The target is the barrier-to-autointegration factor-like protein of Myripristis murdjan.

Target sequence: MNSSNKHQNFVSKPMEDKAVTDMPGIRGALGKRLQKQGFDKAYMLLGKFVAHKKNTEKFAKWLRETFGASAQQADICTRSLQEWCEIFLSTPTSCLDTTTSRPDTPTSCLDTPTSW

Starting binder sequence: SKLSKKDRKELRKLLRKAINFLIKKFENSPNKNDERDKHIIRWLKRFRKKLKDDNPEALISFFDLVSLIAERSGVDYDEEFDELLEKAKKLIQ

Here is the predicted structure of the unmutated complex.
């Protein structure tokens, strides 16, 4: 499965128990390094993304520095997590009075989502 | 500090209670027919079944994801639920 199909397949489905190697950008040696450290499921990277408060720069830096991800691998993985969250965890349409056209509406920058 | 065997056992108890609370919250919600909420309920039930996982990163991930889901549910200041998450957070640091 090539990388663009892998991205679309990942963001279009519930995460369930997908292997970390099913994530876009996570392949080969990077996948093995993640698995060796106990990150064998995709939801574990989602958890780390959440722990970085969905800050894309911080999460991507963590992947590069902790597991040796290339800049491209980290970017691809981070974008897939961000889009997955937008699709599966965005507030229902009636909840926010969302303005009409701001797809970059900050979902996490406001009051920094402290998970309780 | 680190997740000892004792800390993992306590974390599992706290997470099970929090997960059960969230499942009830979503199932009793006015939005119960929302497809995303249905997926979230199924996912929470899968987490509950996997709490016996001996991988500490899995348990930490469950905490982070339960916290995220709680944020979306609009859980309003349930003191018992907040205490469950606060206790779990302290075990993880």
């Amino acid at each position: 499965m090539n990388s663009s199909n892998k991205h679309q397949n990942f963001v279009s489905k519930p995460m369930e128990d997908k292997a970390v190697t099913d994530m876009p950008g996570i392949r080969g040696a990077l996948g093995k390094r993640l698995q060796k450290q106990g990150f064998d499921k995709a939801y574990m990277l989602l958890g780390k993304f959440v722990a970085h408060k969905k800050n894309t720069e911080k999460f991507a830096k963590w992947l590069r520095e902790t597991f040796g991800a290339s800049a491209q691998q980290a970017d691809i993985c981070t974008r897939s997590l961000q889009e997955w969250c937008e699709i599966f965890l965005s507030t229902p349409t009636s909840c926010l009075d969302t303005t009409t056209s701001r797809p970059d509406t900050p979902t996490s920058c406001l009051d920094t989502p402290t998970s309780w | 500090s680190k997740l000892s065997k004792k800390d993992r056992k306590e974390l599992r108890k706290l997470l099970r209670k929090a997960i059960n609370f969230l499942i009830k919250k979503f199932e009793n919600s006015p939005n119960k027919n929302d497809e995303r909420d249905k997926h979230i309920i199924r996912w929470l039930k899968r987490f509950r079944k996997k709490l016996k996982d001996d991988n500490p990163e899995a348990l930490i991930s469950f905490f982070d994801l339960v916290s995220l889901i709680a944020e979306r549910s609009g859980v309003d200041y349930d003191e018992e639920f907040d205490e469950l998450l606060e206790k779990a957070k302290k075990l993880i640091q």

All structures and binding effects here come from computation, with none measured in the laboratory.

Round 1. Is binding gained or reduced with the binder mutations Asn55Gln, Glu57Asp, Leu65Glu and Glu71Lys?

Prediction: Greatly reduced, and the binder cannot be placed reliably. In the starting design, Leu65 on the binder's third helix rests against target Tyr43, Leu46 and Gly47. Burying a charge on that largely nonpolar patch is probably costly, though the other mutations may contribute. The start remains the baseline.

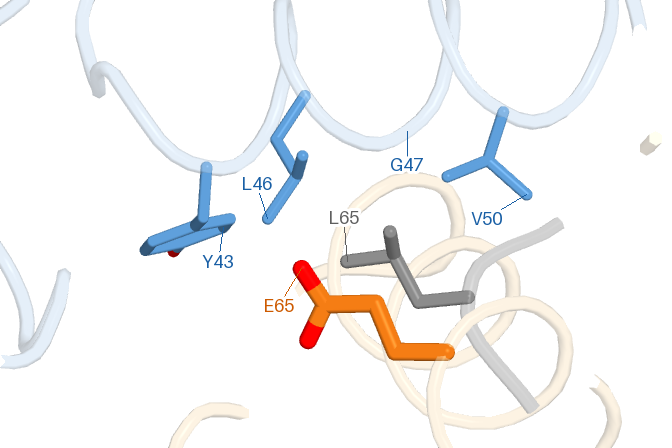
Leu65Glu beside target Tyr43, Leu46 and Gly47, with old side chains gray, new ones orange and target residues blue. Only one of the repeated predictions is pictured each time, with dashes for its possible hydrogen bonds; the text counts only contacts that most of the models share.

Round 2. Could you check whether Arg36Lys gives the target a stronger partner than the baseline?

Prediction: Yes, a stronger partner. This second-helix position keeps touching target Phe88 but trades a hydrogen bond to target Ser90 for one to the Ile87 backbone. Lysine's compact charged tip may fit there more easily. This becomes the baseline.

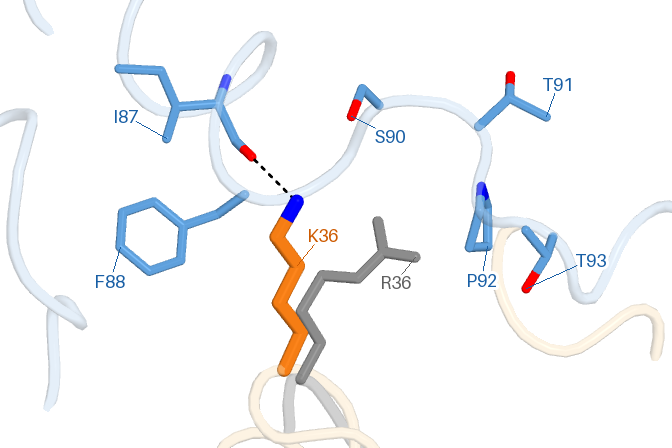
Arg36Lys near target Ile87, Phe88 and Ser90.

Round 3. Is the combination of Glu57Thr, Val75Ala and Tyr77Lys neutral for binding?

Prediction: No, it is highly beneficial. On the third helix, Thr57 keeps glutamate's contact with target Phe39 and adds Met44, although binder Asn55 loses a hydrogen bond. An uncharged side chain plausibly suits these greasy neighbors. The loop mutations at 75 and 77 make no lasting target contact but may share the credit. All three carry forward.

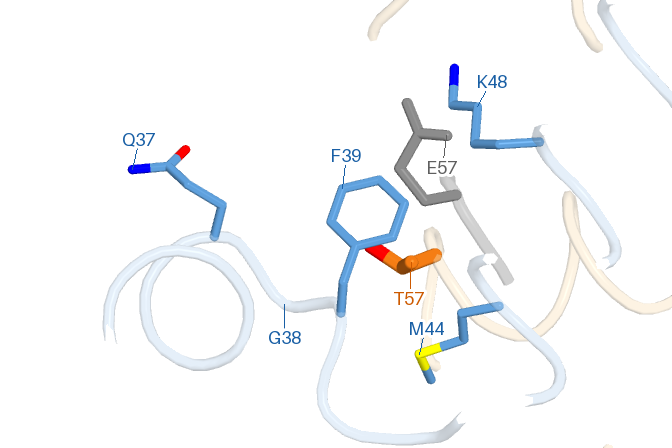
Glu57Thr near target Phe39 and Met44.

Round 4. What would you expect Arg72Gln to do to binding strength, if anything?

Prediction: Probably weaken it sharply. From the third helix, Arg72 hydrogen-bonds to the backbone of target Phe88 and Ser90 and leans on Leu89. Glutamine only grazes this region, suggesting that arginine's reach and multiple hydrogen-bond donors matter. Arginine stays.

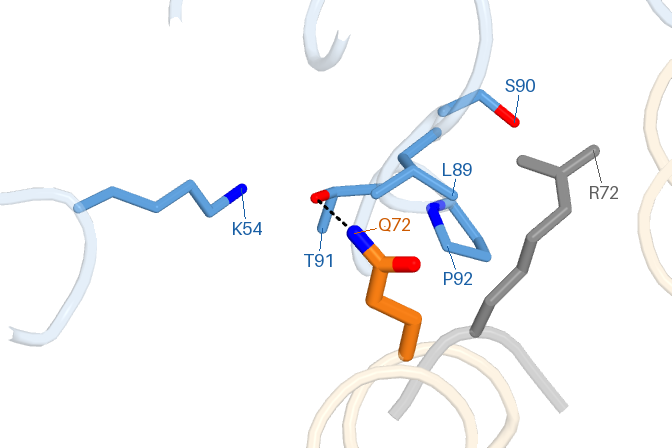
Arg72Gln near target Leu89 and Ser90, with the old binder overlaid on the new pose.

Round 5. Does binding rise or fall with Phe47Leu?

Prediction: It falls steeply. Neither residue at this second-helix position touches the target consistently, so contacts do not explain the result. Phenylalanine may support the binder's own fold, and it is retained.

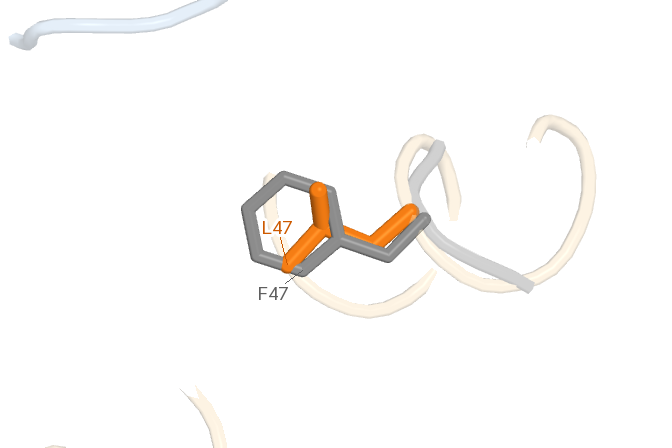
Phe47Leu, with no target residue close enough to draw.

Round 6. Would Ile40Leu, Leu65Phe and Leu68Ile give the target a stronger partner?

Prediction: No, a much weaker one. Position 40, on the second helix, loses target Phe88. On the third, Phe65 loses leucine's whole patch and position 68 loses target Lys54. All three remain hydrophobic, so shape seems to matter as well as greasiness. The baseline stands.

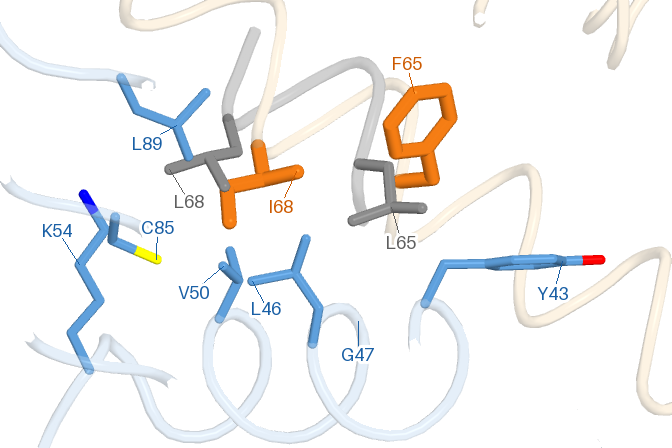
Leu68Ile and Leu65Phe near target Tyr43, Leu46, Val50 and Leu89.

Round 7. Are His39Tyr, Lys50Phe and Glu71Leu together neutral for binding?

Prediction: No, they are very detrimental. Tyr39 still touches target Pro14 and Phe88, and Leu71 newly reaches target Thr91. However, Phe50 on the second helix cannot form lysine's salt bridge with target Asp17, a plausible source of the loss. None is kept.

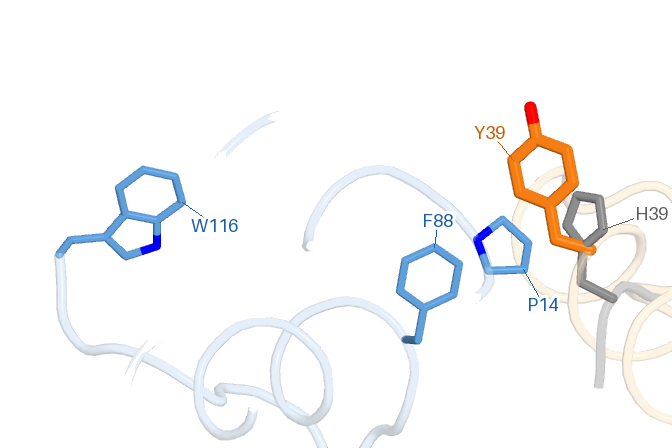
His39Tyr near target Pro14 and Phe88.

Round 8. How would you expect Glu35Leu, Ile40Gln, Trp43Tyr and Ile69Phe to affect binding?

Prediction: Probably weaken it greatly. On the binder's second helix, Trp43 spans target Met15, Glu16, Tyr43 and Trp84, while the smaller tyrosine covers only Met15 and Trp84. Polar Gln40 largely withdraws from target Phe88 and Leu89. Phe69 gains contact with that leucine, apparently too little to compensate. The baseline holds.

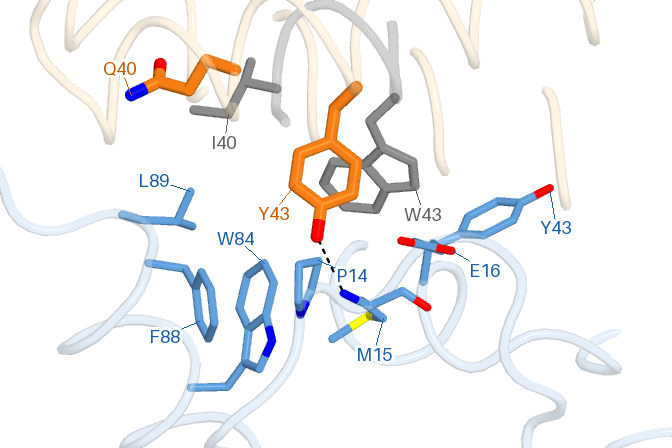
Trp43Tyr and Ile40Gln near target Met15, Trp84, Phe88 and Leu89.

Round 9. Is binding gained or reduced with Lys36Ser, Leu65Glu and Arg72Lys?

Prediction: Heavily reduced, with no trustworthy binding pose. Two side chains that bond to the target's backbone are shortened, and a charge again replaces binder Leu65. Their separate effects cannot be untangled, and all are discarded.

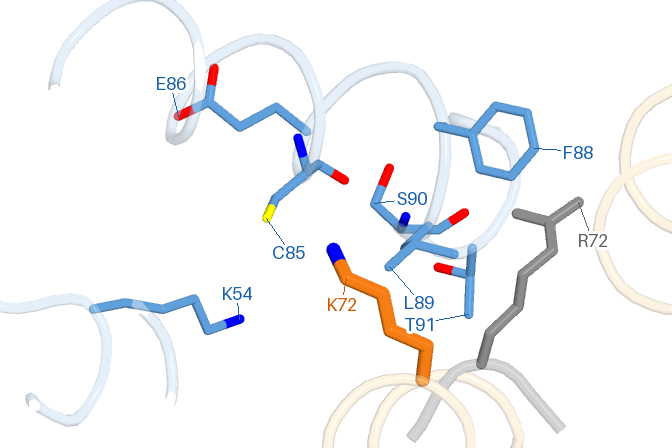
Arg72Lys near target Phe88 and Ser90, with the variant overlaid on the earlier pose.

Round 10. Could you check whether His39Val, Asp64Glu and Arg72Thr make a stronger partner?

Prediction: No, a far weaker one. Positions 39 and 64 keep their target neighbors, but short Thr72 loses both of arginine's backbone hydrogen bonds, and the binder shifts. Round 4 makes position 72 the leading suspect. The baseline is unchanged.

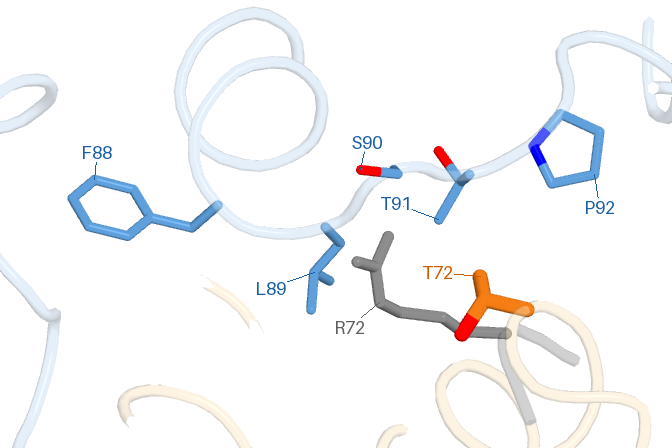
Arg72Thr near target Phe88, Leu89 and Ser90.

Round 11. Is the set Lys36Ser, Arg46His and Phe62Thr neutral for binding?

Prediction: No, it is strongly detrimental. Ser36 appears too short for lysine's bond to target Ile87, and Thr62 on the third helix gives up phenylalanine's contact with target Tyr43. Binder His46 adds a contact with target Asp17, but the set is dropped.

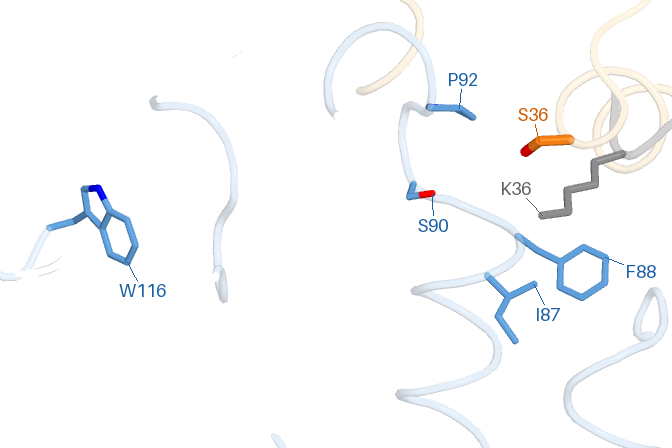
Lys36Ser near target Ile87 and Phe88.

Round 12. What might Lys36Val, Thr57Ser and Ser61Phe do to binding strength?

Prediction: Probably weaken it severely, and no dependable pose emerges. Valine cannot supply lysine's hydrogen bond, and serine lacks threonine's methyl group. Small Ser61 on the third helix lies against target Tyr43 and Met44, where phenylalanine may not fit. The baseline stays.

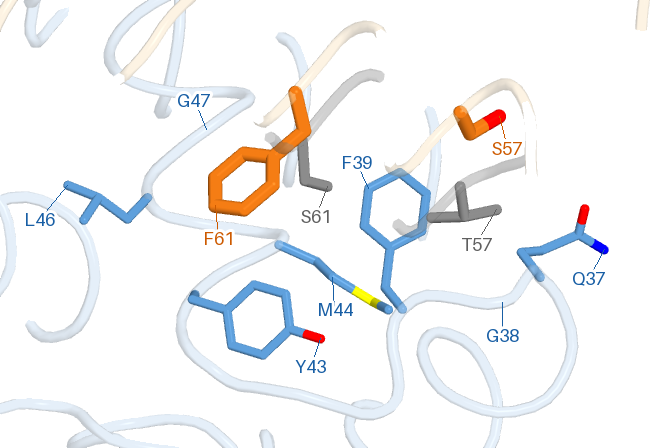
Ser61Phe and Thr57Ser near target Phe39, Tyr43 and Met44.

Round 13. Does binding rise or fall with Arg46Ile, Asp64Tyr, Leu68Tyr and Leu85Ile?

Prediction: It rises. On the third helix, Tyr68 preserves leucine's contacts with target Val50, Lys54 and Leu89 and adds a hydrogen bond to Lys54. Tyr64 keeps target Ala51 and exchanges Gly47 and Val50 for Trp116. Ile46 still touches target Glu16, while Ile85 makes no lasting target contact.

The aromatic rings may offset the loss of binder Arg72's bond to target Phe88, but no mutation is tested alone. All four enter the baseline.

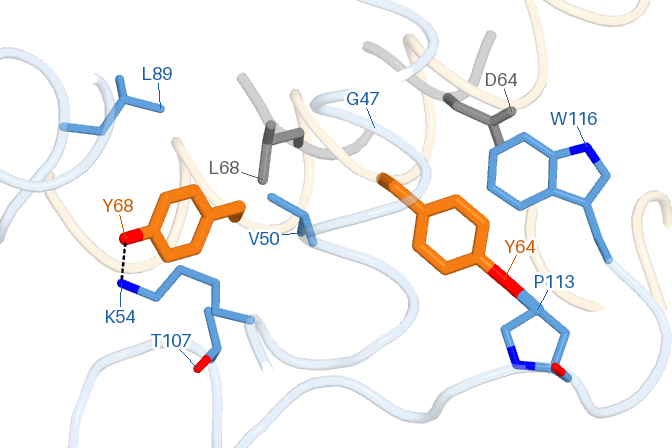
Leu68Tyr and Asp64Tyr near target Val50, Lys54, Leu89 and Trp116.

Round 14. Would Phe62Ala give the target a stronger partner?

Prediction: No, a weaker one. Alanine loses the contact with target Tyr43, as threonine did, and binder Lys50 loses its salt bridge to target Asp17. Despite new hydrogen bonds elsewhere, the ring seems needed to support this region, so it stays.

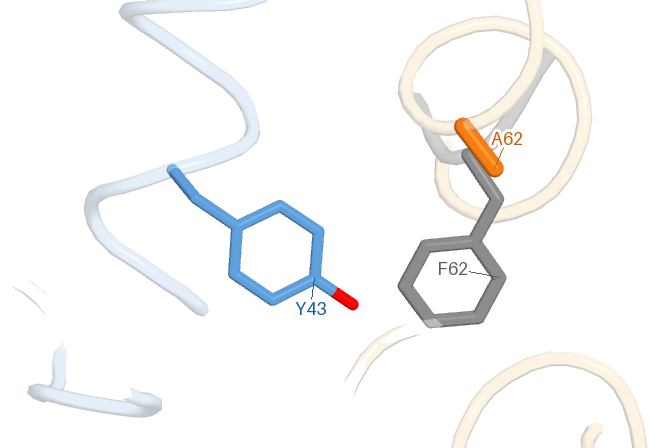
Phe62Ala beside target Tyr43.

Round 15. Are Trp43Met, Thr57Gln, Tyr64Asp and Arg72Gln neutral as a group?

Prediction: No, they are detrimental. Gln57 keeps threonine's neighbors, but Met43 only brushes the site tryptophan filled, Asp64 loses target Trp116, and Gln72 loses the bond to target Ser90. The binder shifts, and new backbone bonds from its Lys36 apparently fall short of compensating. None carries forward.

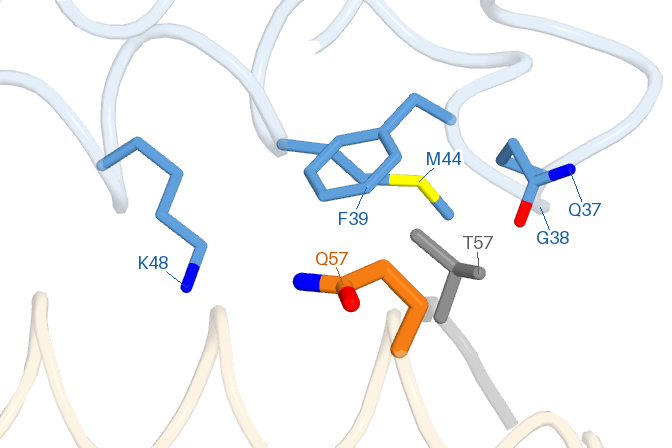
Thr57Gln near target Gly38, Phe39 and Met44.

Round 16. What would you expect from Trp43Lys, Asn55Thr, Glu71Gln and Arg72Thr?

Prediction: Probably much weaker binding. The binder docks differently, with Lys43 against target Ser115 and Trp116, and Thr72 lacks arginine's hydrogen bond. Positions 55 and 71 contribute little contact either way. Tryptophan's largely hydrophobic site likely suits a charge poorly. The baseline remains.

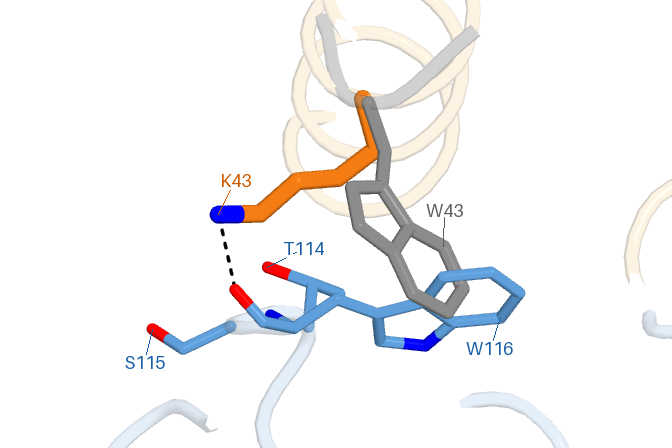
Trp43Lys near target Ser115 and Trp116, with the old binder overlaid on the new pose.

Round 17. Is binding gained or reduced with His39Met, Ile46His and Arg72His?

Prediction: Reduced. Met39 keeps histidine's contacts, and His46 leaves target Glu16 to hydrogen-bond with Asp17. His72 misses the target's Ser90 backbone, again suggesting that arginine is hard to replace. These mutations are not kept.

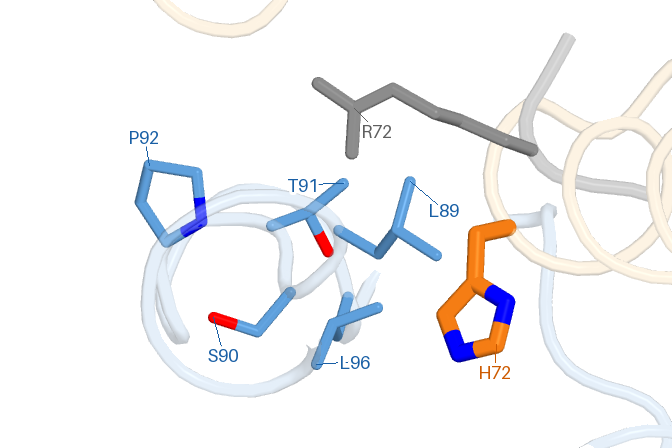
Arg72His near target Ser90 and Thr91.

The best design combines the mutations from rounds 2, 3 and 13. It has a confidently modelled interface and is predicted to bind far better than the start.

Final binder sequence: SKLSKKDRKELRKLLRKAINFLIKKFENSPNKNDEKDKHIIRWLKIFRKKLKDDNPTALISFFYLVSYIAERSGADKDEEFDELIEKAKKLIQ

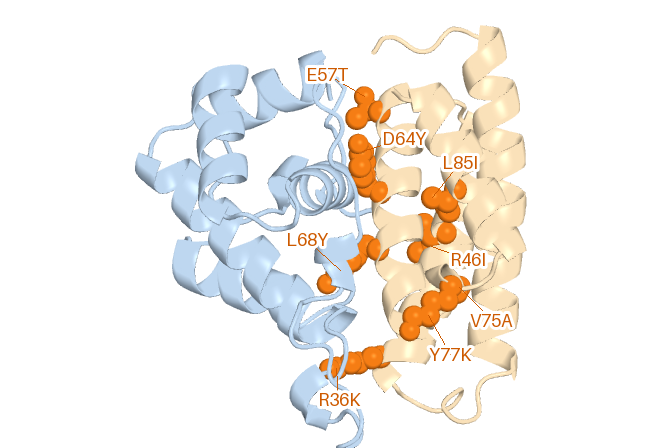
The final complex, with the target pale blue, the binder pale orange and side chains that differ from the start as orange spheres.

Against this target, the predictions favor a closely fitted hydrophobic center. Binder Trp43 covers target Met15, Leu46, Trp84 and Leu89, while binder Phe62 and Leu65 meet target Tyr43 and binder Ile40 meets target Leu89. Nearby, the favored binder has small, uncharged residues at 57 and 61 and tyrosines at 64 and 68, although these were tested only in combinations.

Around that center, the predictions favor long, positive binder side chains: Lys36 beside target Ile87, Lys50 paired with target Asp17, and Arg72 reaching the target's Ser90 backbone. They argue against charge at binder position 43 or 65, extra bulk at 61 or 65, and smaller residues at 43, 62 or 72. They also favor keeping binder Phe47, even though it has no lasting contact with the target.